Scientist: The target is a HigA family addiction module antidote protein from Paenibacillus.

Target sequence: MSLSNQYKAGVAIPPGETIQEVIEDREITVIQLAKGIELHEELTKGLLTGKVRITPDIANRLEQFLEIGHSFWLNLERNYNETLLRLWDQNMAVNGGEGAE

Starting minibinder: ESEFSEIIKDIDEMAEKLEKADDEDLEEEMEKQKQEFIERHKGSSLSKSSWDLLLKIFWRMQLSILNAKAAKQ

Co-folded model of the target and the binder:
Amino acid sequence: MSLSNQYKAGVAIPPGETIQEVIEDREITVIQLAKGIELHEELTKGLLTGKVRITPDIANRLEQFLEIGHSFWLNLERNYNETLLRLWDQNMAVNGGEGAE
Amino acid sequence: ESEFSEIIKDIDEMAEKLEKADDEDLEEEMEKQKQEFIERHKGSSLSKSSWDLLLKIFWRMQLSILNAKAAKQ
Repeated sequence: MSLSNQYKAGVAIPPGETIQEVIEDREITVIQLAKGIELHEELTKGLLTGKVRITPDIANRLEQFLEIGHSFWLNLERNYNETLLRLWDQNMAVNGGEGAE
Repeated sequence: ESEFSEIIKDIDEMAEKLEKADDEDLEEEMEKQKQEFIERHKGSSLSKSSWDLLLKIFWRMQLSILNAKAAKQ
């Protein structure tokens, strides 16, 4: 009954999906988000797609604008990166497990 | 300061506890946290949409941790 079955176990969830849900619920556009966190629009789009890391500075900016604590964002970012790393390792081992010695 | 911000802080504390749970206790801890979260905040003055958003954020937090642990195997 693990939650991973609902999301096809091993799928990385970028924190940008959570940012997207927050701004959609609050009817905030991407342009408004970029202005609110004082980042260029392209960098902000990168946050939403997971191409740009959430740094401590960005997490603080998100906290100030969205009222969602910076530690929450940093925890999501850390978990996302750990998931990506482990998925990469699993792909390298797909031809027989960890026998690639 | 705000009630929303305080609930986010609670979600972060629950995340820390969930990260420390053993794999065999994980689903039990997740279910316990769902019940605690609802019970602790059921009297909030937040709008329905703000409450629905906080539930989504809570769910995303748990899935984030579950996915990281499951990839570890």

All structures and binding outcomes here are model predictions, not measurements.

The first mutant carries I57->H, A68->I and A70->G, all in the binder's third helix. Is it worse at binding than the starting design?

Colleague: The starting design has no reliable placement on the target, so the old residues have no known partners. Yes, the mutant is predicted to be worse, and its placement is also uncertain. Glycine can weaken a helix, but no single substitution can be blamed.

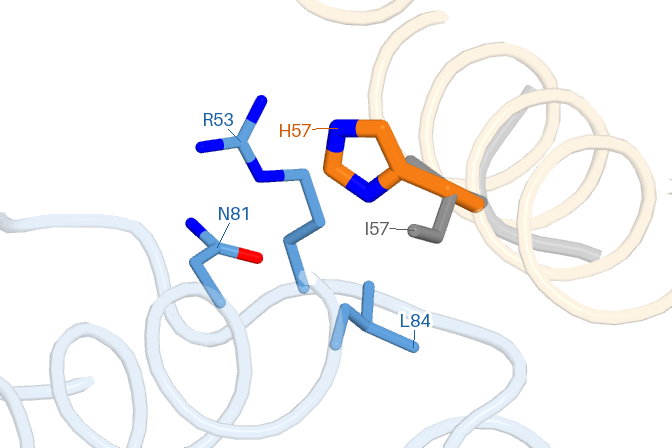
Binder I57->H near target R53, N81 and L84, with the old binder laid onto the new pose, the old side chain gray, the new one orange and target residues blue. Dashes in these pictures mark polar contacts in a single prediction; the description keeps to bonds found in a majority of the models.

Scientist: Does E16->K, in the first helix, make the binder hold on more or less avidly?

Colleague: E16 has no assignable contacts, and the prediction is about equally avidly. K16 finds no lasting partner on the target, which may be why reversing the charge matters so little. The starting design remains the parent.

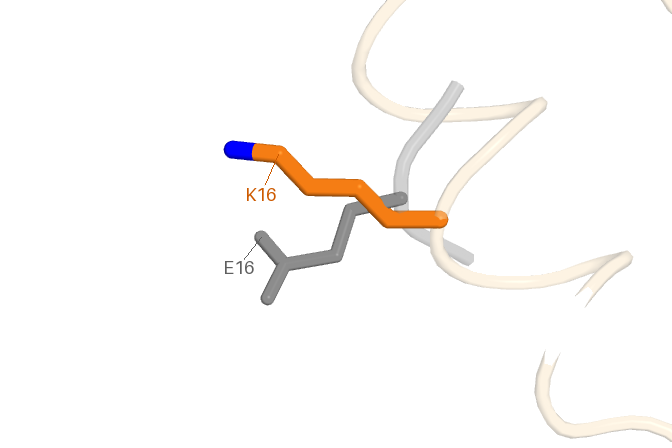
Binder E16->K, with no target residue close enough to draw.

Scientist: Is the binder improved by L53->V, in the third helix?

Colleague: What L53 touches in the parent is unresolved. It appears not; predicted binding worsens. No dependable pose emerges, though valine is shorter than leucine and less suited to a helix, and either could matter.

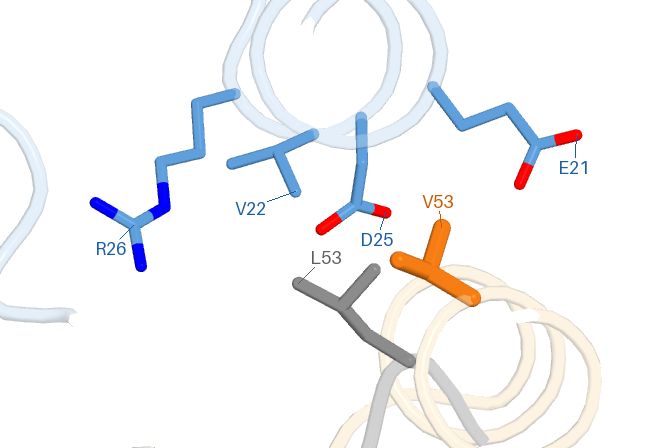
Binder L53->V with target E21, V22, D25 and R26.

Scientist: Take D12->T, E27->K and K72->E, one in each helix. Is that mutant worse than the parent?

Colleague: None of the old residues has a defined partner. No, it is predicted to be about equivalent. The placement stays unsettled, so I cannot tell whether the substitutions are individually harmless or cancel out.

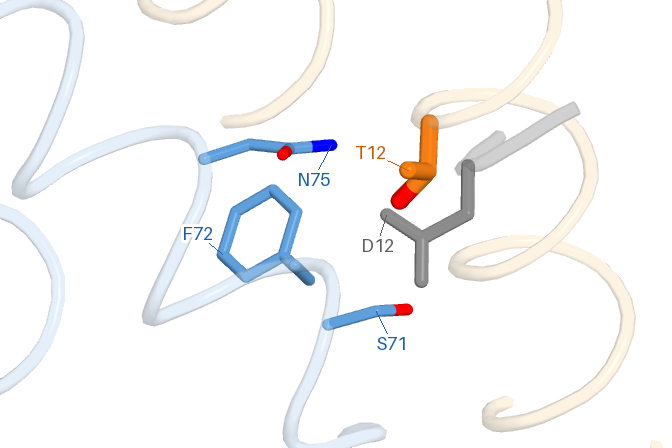
Binder D12->T with target S71, F72 and N75.

Scientist: With F4->R and D12->N in the first helix and E27->D in the second, is binding more or less avid?

Colleague: The original contacts are again unknown. Less avid, the model says, still without a trustworthy pose. Trading an aromatic ring for a charge is the most drastic change, but it is not tested alone.

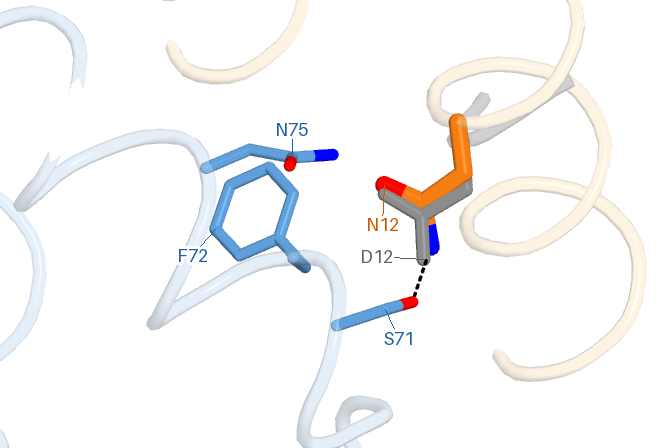
Binder D12->N with target S71, F72 and N75.

Scientist: Do F4->I, in the first helix, and L53->K and A68->E, in the third, improve the binder?

Colleague: All three start as nonpolar residues without established partners. It appears not; computed binding weakens. Adding charges at two of them might cost hydrophobic packing, but the pose is too uncertain to show it.

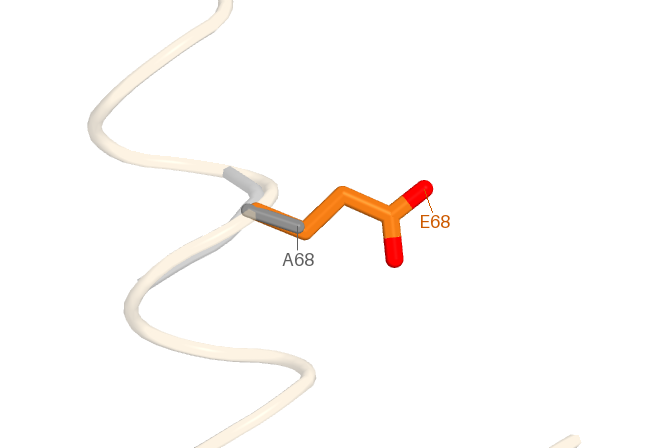
Binder A68->E, with the old binder laid onto the new pose and no target residue close enough to draw.

Scientist: Is the I8->L mutant, changed in the first helix, a poorer binder than the parent?

Colleague: The parent offers no firm contacts for I8. Yes, it is predicted to be poorer, and none emerge for L8. The two are isomers, so side-chain shape may matter here beyond hydrophobicity.

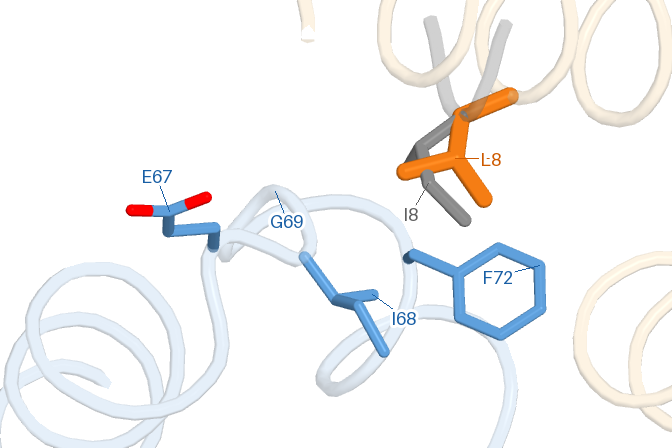
Binder I8->L with target E67, I68, G69 and F72.

Scientist: How does avidity change with W59->S, L66->N and A68->Y, all in the third helix?

Colleague: I cannot place the old side chains against the target. Predicted avidity falls, and the mutant cannot be placed reliably either. Replacing large hydrophobic residues with small polar ones could loosen the fold or the interface, but that is conjecture.

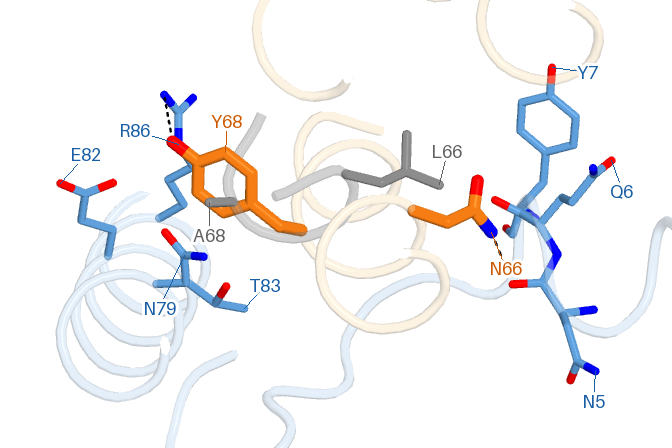
Binder A68->Y and L66->N with target N5, Q6, Y7, N79, E82, T83 and R86.

Scientist: Does the binder benefit from E27->I, in the second helix, with L53->I and L63->M, in the third?

Colleague: Their partners in the parent are undetermined. Apparently not; modelled binding worsens, with no settled pose. Isoleucine branches near the backbone, as valine does, so this echoes L53->V, though the other substitutions could be responsible.

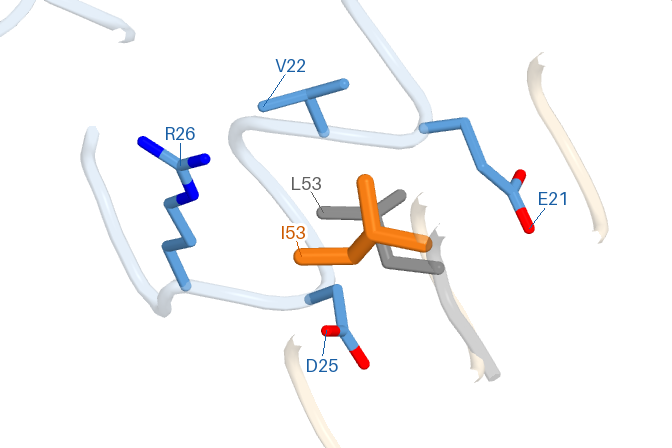
Binder L53->I with target E21, V22, D25 and R26.

Scientist: Now E27->I comes with I57->Y and I65->T, both in the third helix. Is this one worse?

Colleague: These positions also lack assigned contacts. Yes, it is expected to bind worse, and there is no dependable interface to explain why. Both mutants that replace I57 fare badly, but each carries other changes.

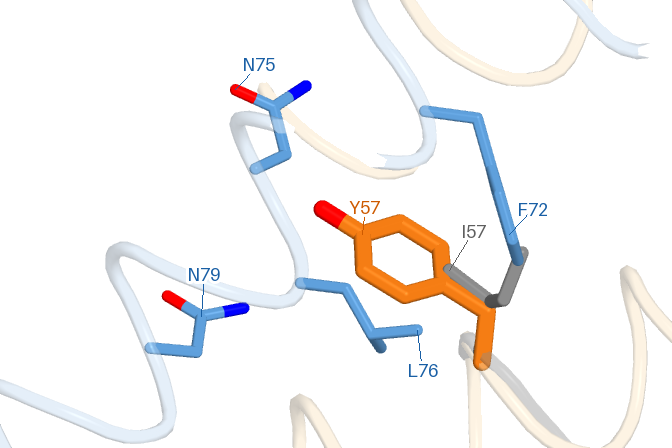
Binder I57->Y with target F72, N75, L76 and N79, with the old binder laid onto the new pose.

Scientist: Does K72->E alone, at the end of the third helix, bind more or less avidly?

Colleague: K72 has no known partner, and the mutant is predicted to bind about equally. Binder E72 lies close to target E82, an unfavorable pairing of negative charges. Perhaps a side chain so near the terminus is mobile enough to tolerate that.

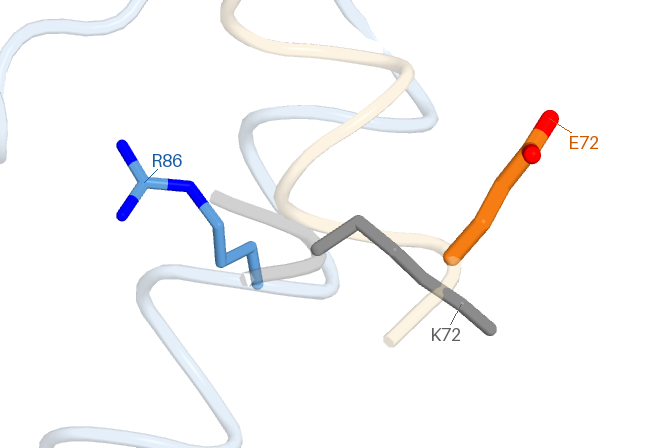
Binder K72->E with target R86.

Scientist: Is anything gained from I8->M and E19->L, in the first helix, plus W59->L, in the third?

Colleague: Their original contacts cannot be read. It appears not; predicted binding hardly changes, and the pose stays doubtful. Flexible methionine might fit position 8 where leucine does not, or the other substitutions might offset a loss.

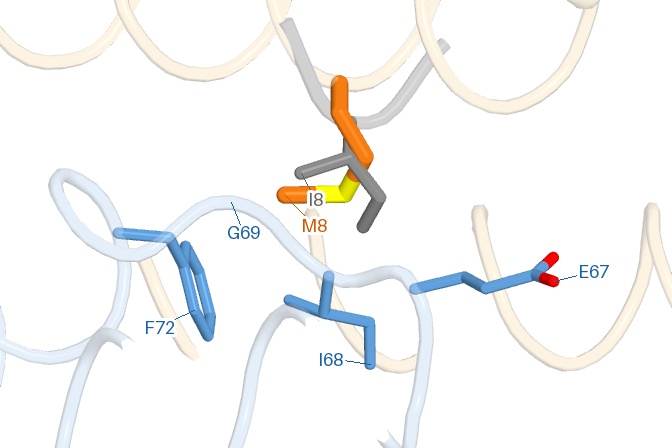
Binder I8->M with target E67, I68, G69 and F72.

Scientist: Is the S64->Q mutant, in the third helix, worse than the parent?

Colleague: S64 has no identifiable partner. No, the mutant is predicted to be far better, and it becomes the parent. The binder now has a defined pose, in which Q64 hydrogen-bonds to the backbone of target I13, in a loop. Glutamine reaches farther than serine and favors helices more, so it plausibly supplies an anchor. Loops suit this because their backbone groups are often free to accept a partner.

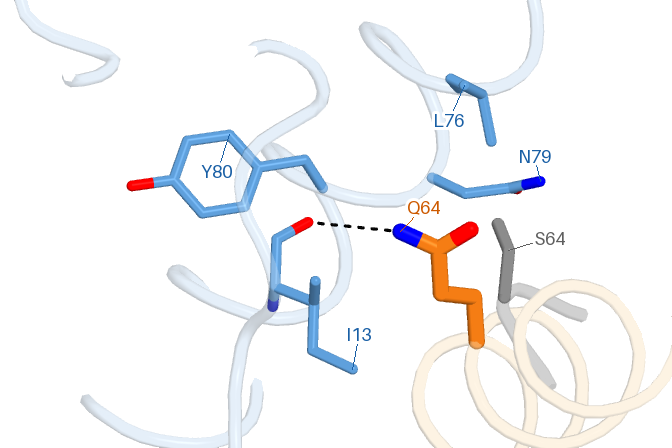
Binder S64->Q with target I13, L76, N79 and Y80.

Scientist: Does K56->R, also in the third helix, raise or lower avidity?

Colleague: Binder K56 rests against target E21 and forms a salt bridge with it. The substitution lowers predicted avidity greatly. R56 keeps the salt bridge but loses the close packing, while binder L63 leaves target Y7 and binder N67 no longer lies against target A9. The charge is unchanged, so arginine's broad, flat tip probably fits less well than lysine's slender chain.

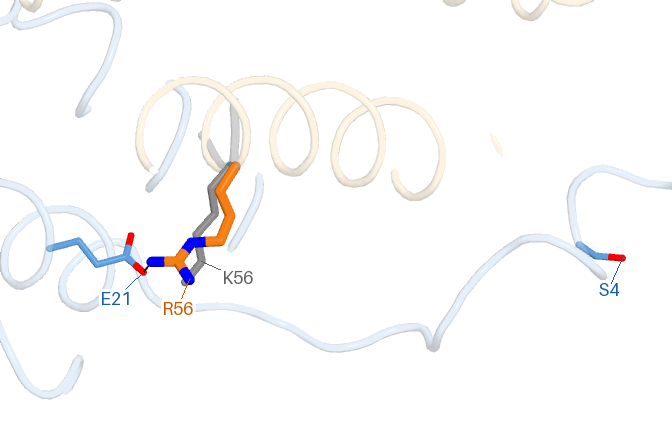
Binder K56->R with target S4 and E21.

Scientist: Is the binder improved by A15->Q, in the first helix, with S49->K and S50->T, in the third?

Colleague: In the parent, A15 makes no persistent contact, and both serines hydrogen-bond to target D25. It appears so; predicted binding improves, and this is the new parent. Q15 lies against target N75. T50 keeps the hydrogen bond to target D25 and adds packing, plausibly through its extra methyl group, while K49 only grazes target E24 and D25.

The binder also shifts, with L63 giving up target Y7 and N67 giving up target A9, so those contacts seem dispensable. The credit belongs to the three substitutions as a set.

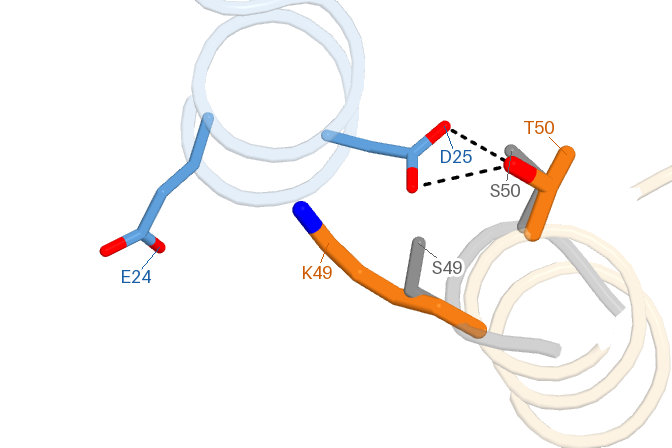
Binder S50->T and S49->K with target E24 and D25.

Scientist: Next come Q15->Y, K49->A and A68->G. Is that mutant worse than the parent?

Colleague: Q15 sits against target N75, K49 brushes target E24 and D25, and A68 just reaches target E82. Yes, it is predicted to be worse. Y15 stays against target N75 and hydrogen-bonds to target N79, A49 skims target D25, and G68 has no lasting contact. The pose moves, letting binder E16 hydrogen-bond to target N75 and binder M61 settle against target F72 and L76.

These added contacts do not explain the decline. Glycine may destabilize the helix, or the lysine's charge may be missed beside the target's acidic residues.

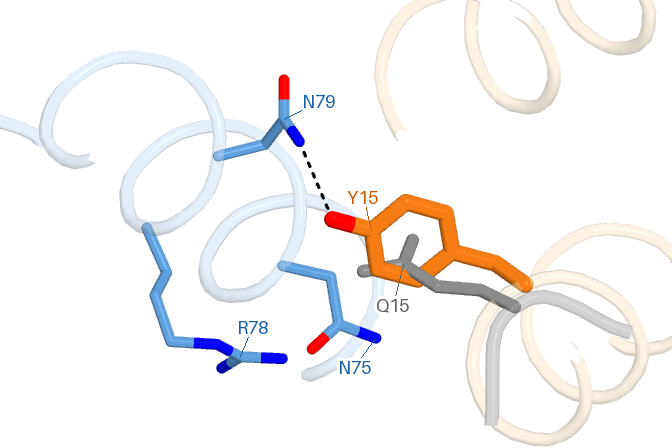
Binder Q15->Y with target N75, R78 and N79.

Scientist: On the present parent, does K56->R bind more or less avidly?

Colleague: K56 still has both packing and a salt bridge with target E21. Less avidly, by prediction. R56 again retains only the salt bridge. Binder L63 regains target Y7, but binder R60 loses its salt bridge to target E17. The packing against target E21 disappears in both backgrounds, which suggests that lysine's fit matters as well as its charge.

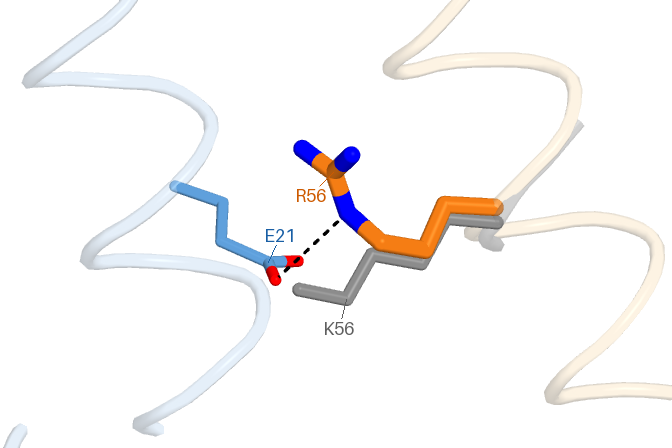
Binder K56->R with target E21.

Scientist: And does E16->K improve this parent?

Colleague: E16 has no regular contact with the target. It appears not; the prediction is about the same. K16 has none either, so this position probably stays outside the interface with either charge.

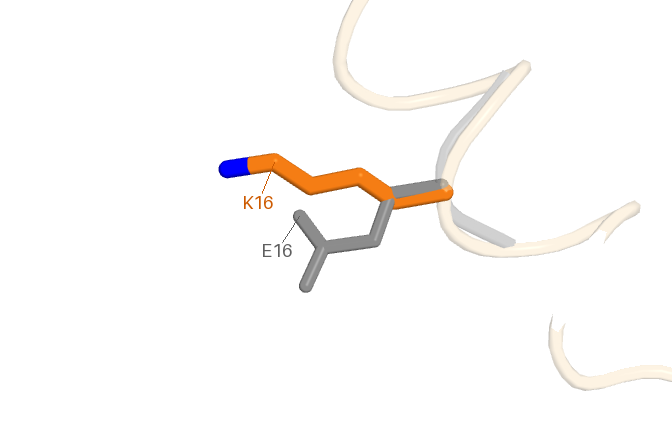
Binder E16->K, with no target residue close enough to draw.

Scientist: Which design is best overall?

Colleague: The one carrying S64->Q, A15->Q, S49->K and S50->T. It is predicted to bind far better than the starting design, with a confidently modelled interface.

Final sequence: ESEFSEIIKDIDEMQEKLEKADDEDLEEEMEKQKQEFIERHKGSSLSKKTWDLLLKIFWRMQLQILNAKAAKQ

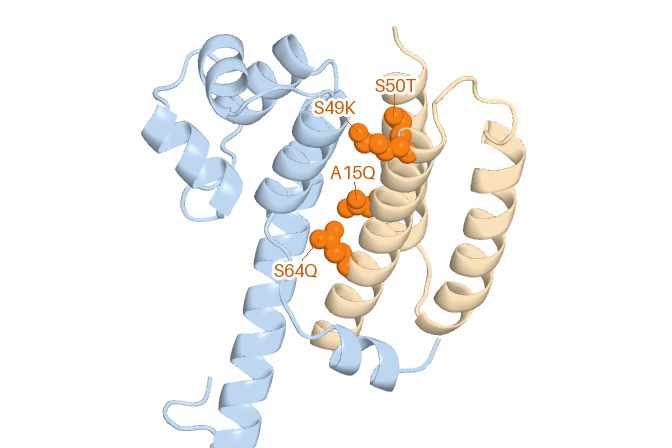
The final complex, with the target pale blue, the binder pale orange and side chains that differ from the start as orange spheres.

Scientist: What does this target want from a binder?

Colleague: The predictions favor two helices that combine hydrophobic packing with well-fitted polar side chains. In the binder's first helix, F4 and I8 cover target I68, and I8 also meets target F72. Binder D12 hydrogen-bonds to target S71, N75 and the backbone of F72, and binder S5 to the backbone of target E67. Binder Q15 rests on target N75, and binder E19 pairs with target R78.

The third helix answers the target's acidic stretch with positive charges: K56 pairs with target E21, and R60 with target E17 and E21. Binder T50 offers target D25 a hydroxyl. Nonpolar L53 fits against target E21, V22 and D25, and I57 against target T18 and F72. Farther along, binder N67 and A71 meet target R86.

The clearest single gain comes from glutamine at binder position 64. In the final pose it bonds to target N79 instead of I13, so its reach and polar amide may matter more than one particular partner.

The predictions argue against lookalike swaps at the interface: K56->R above all, and also I8->L and L53->V, though those two are tried only before the pose settles. Reversing the charge at binder position 16 or 72 makes little predicted difference.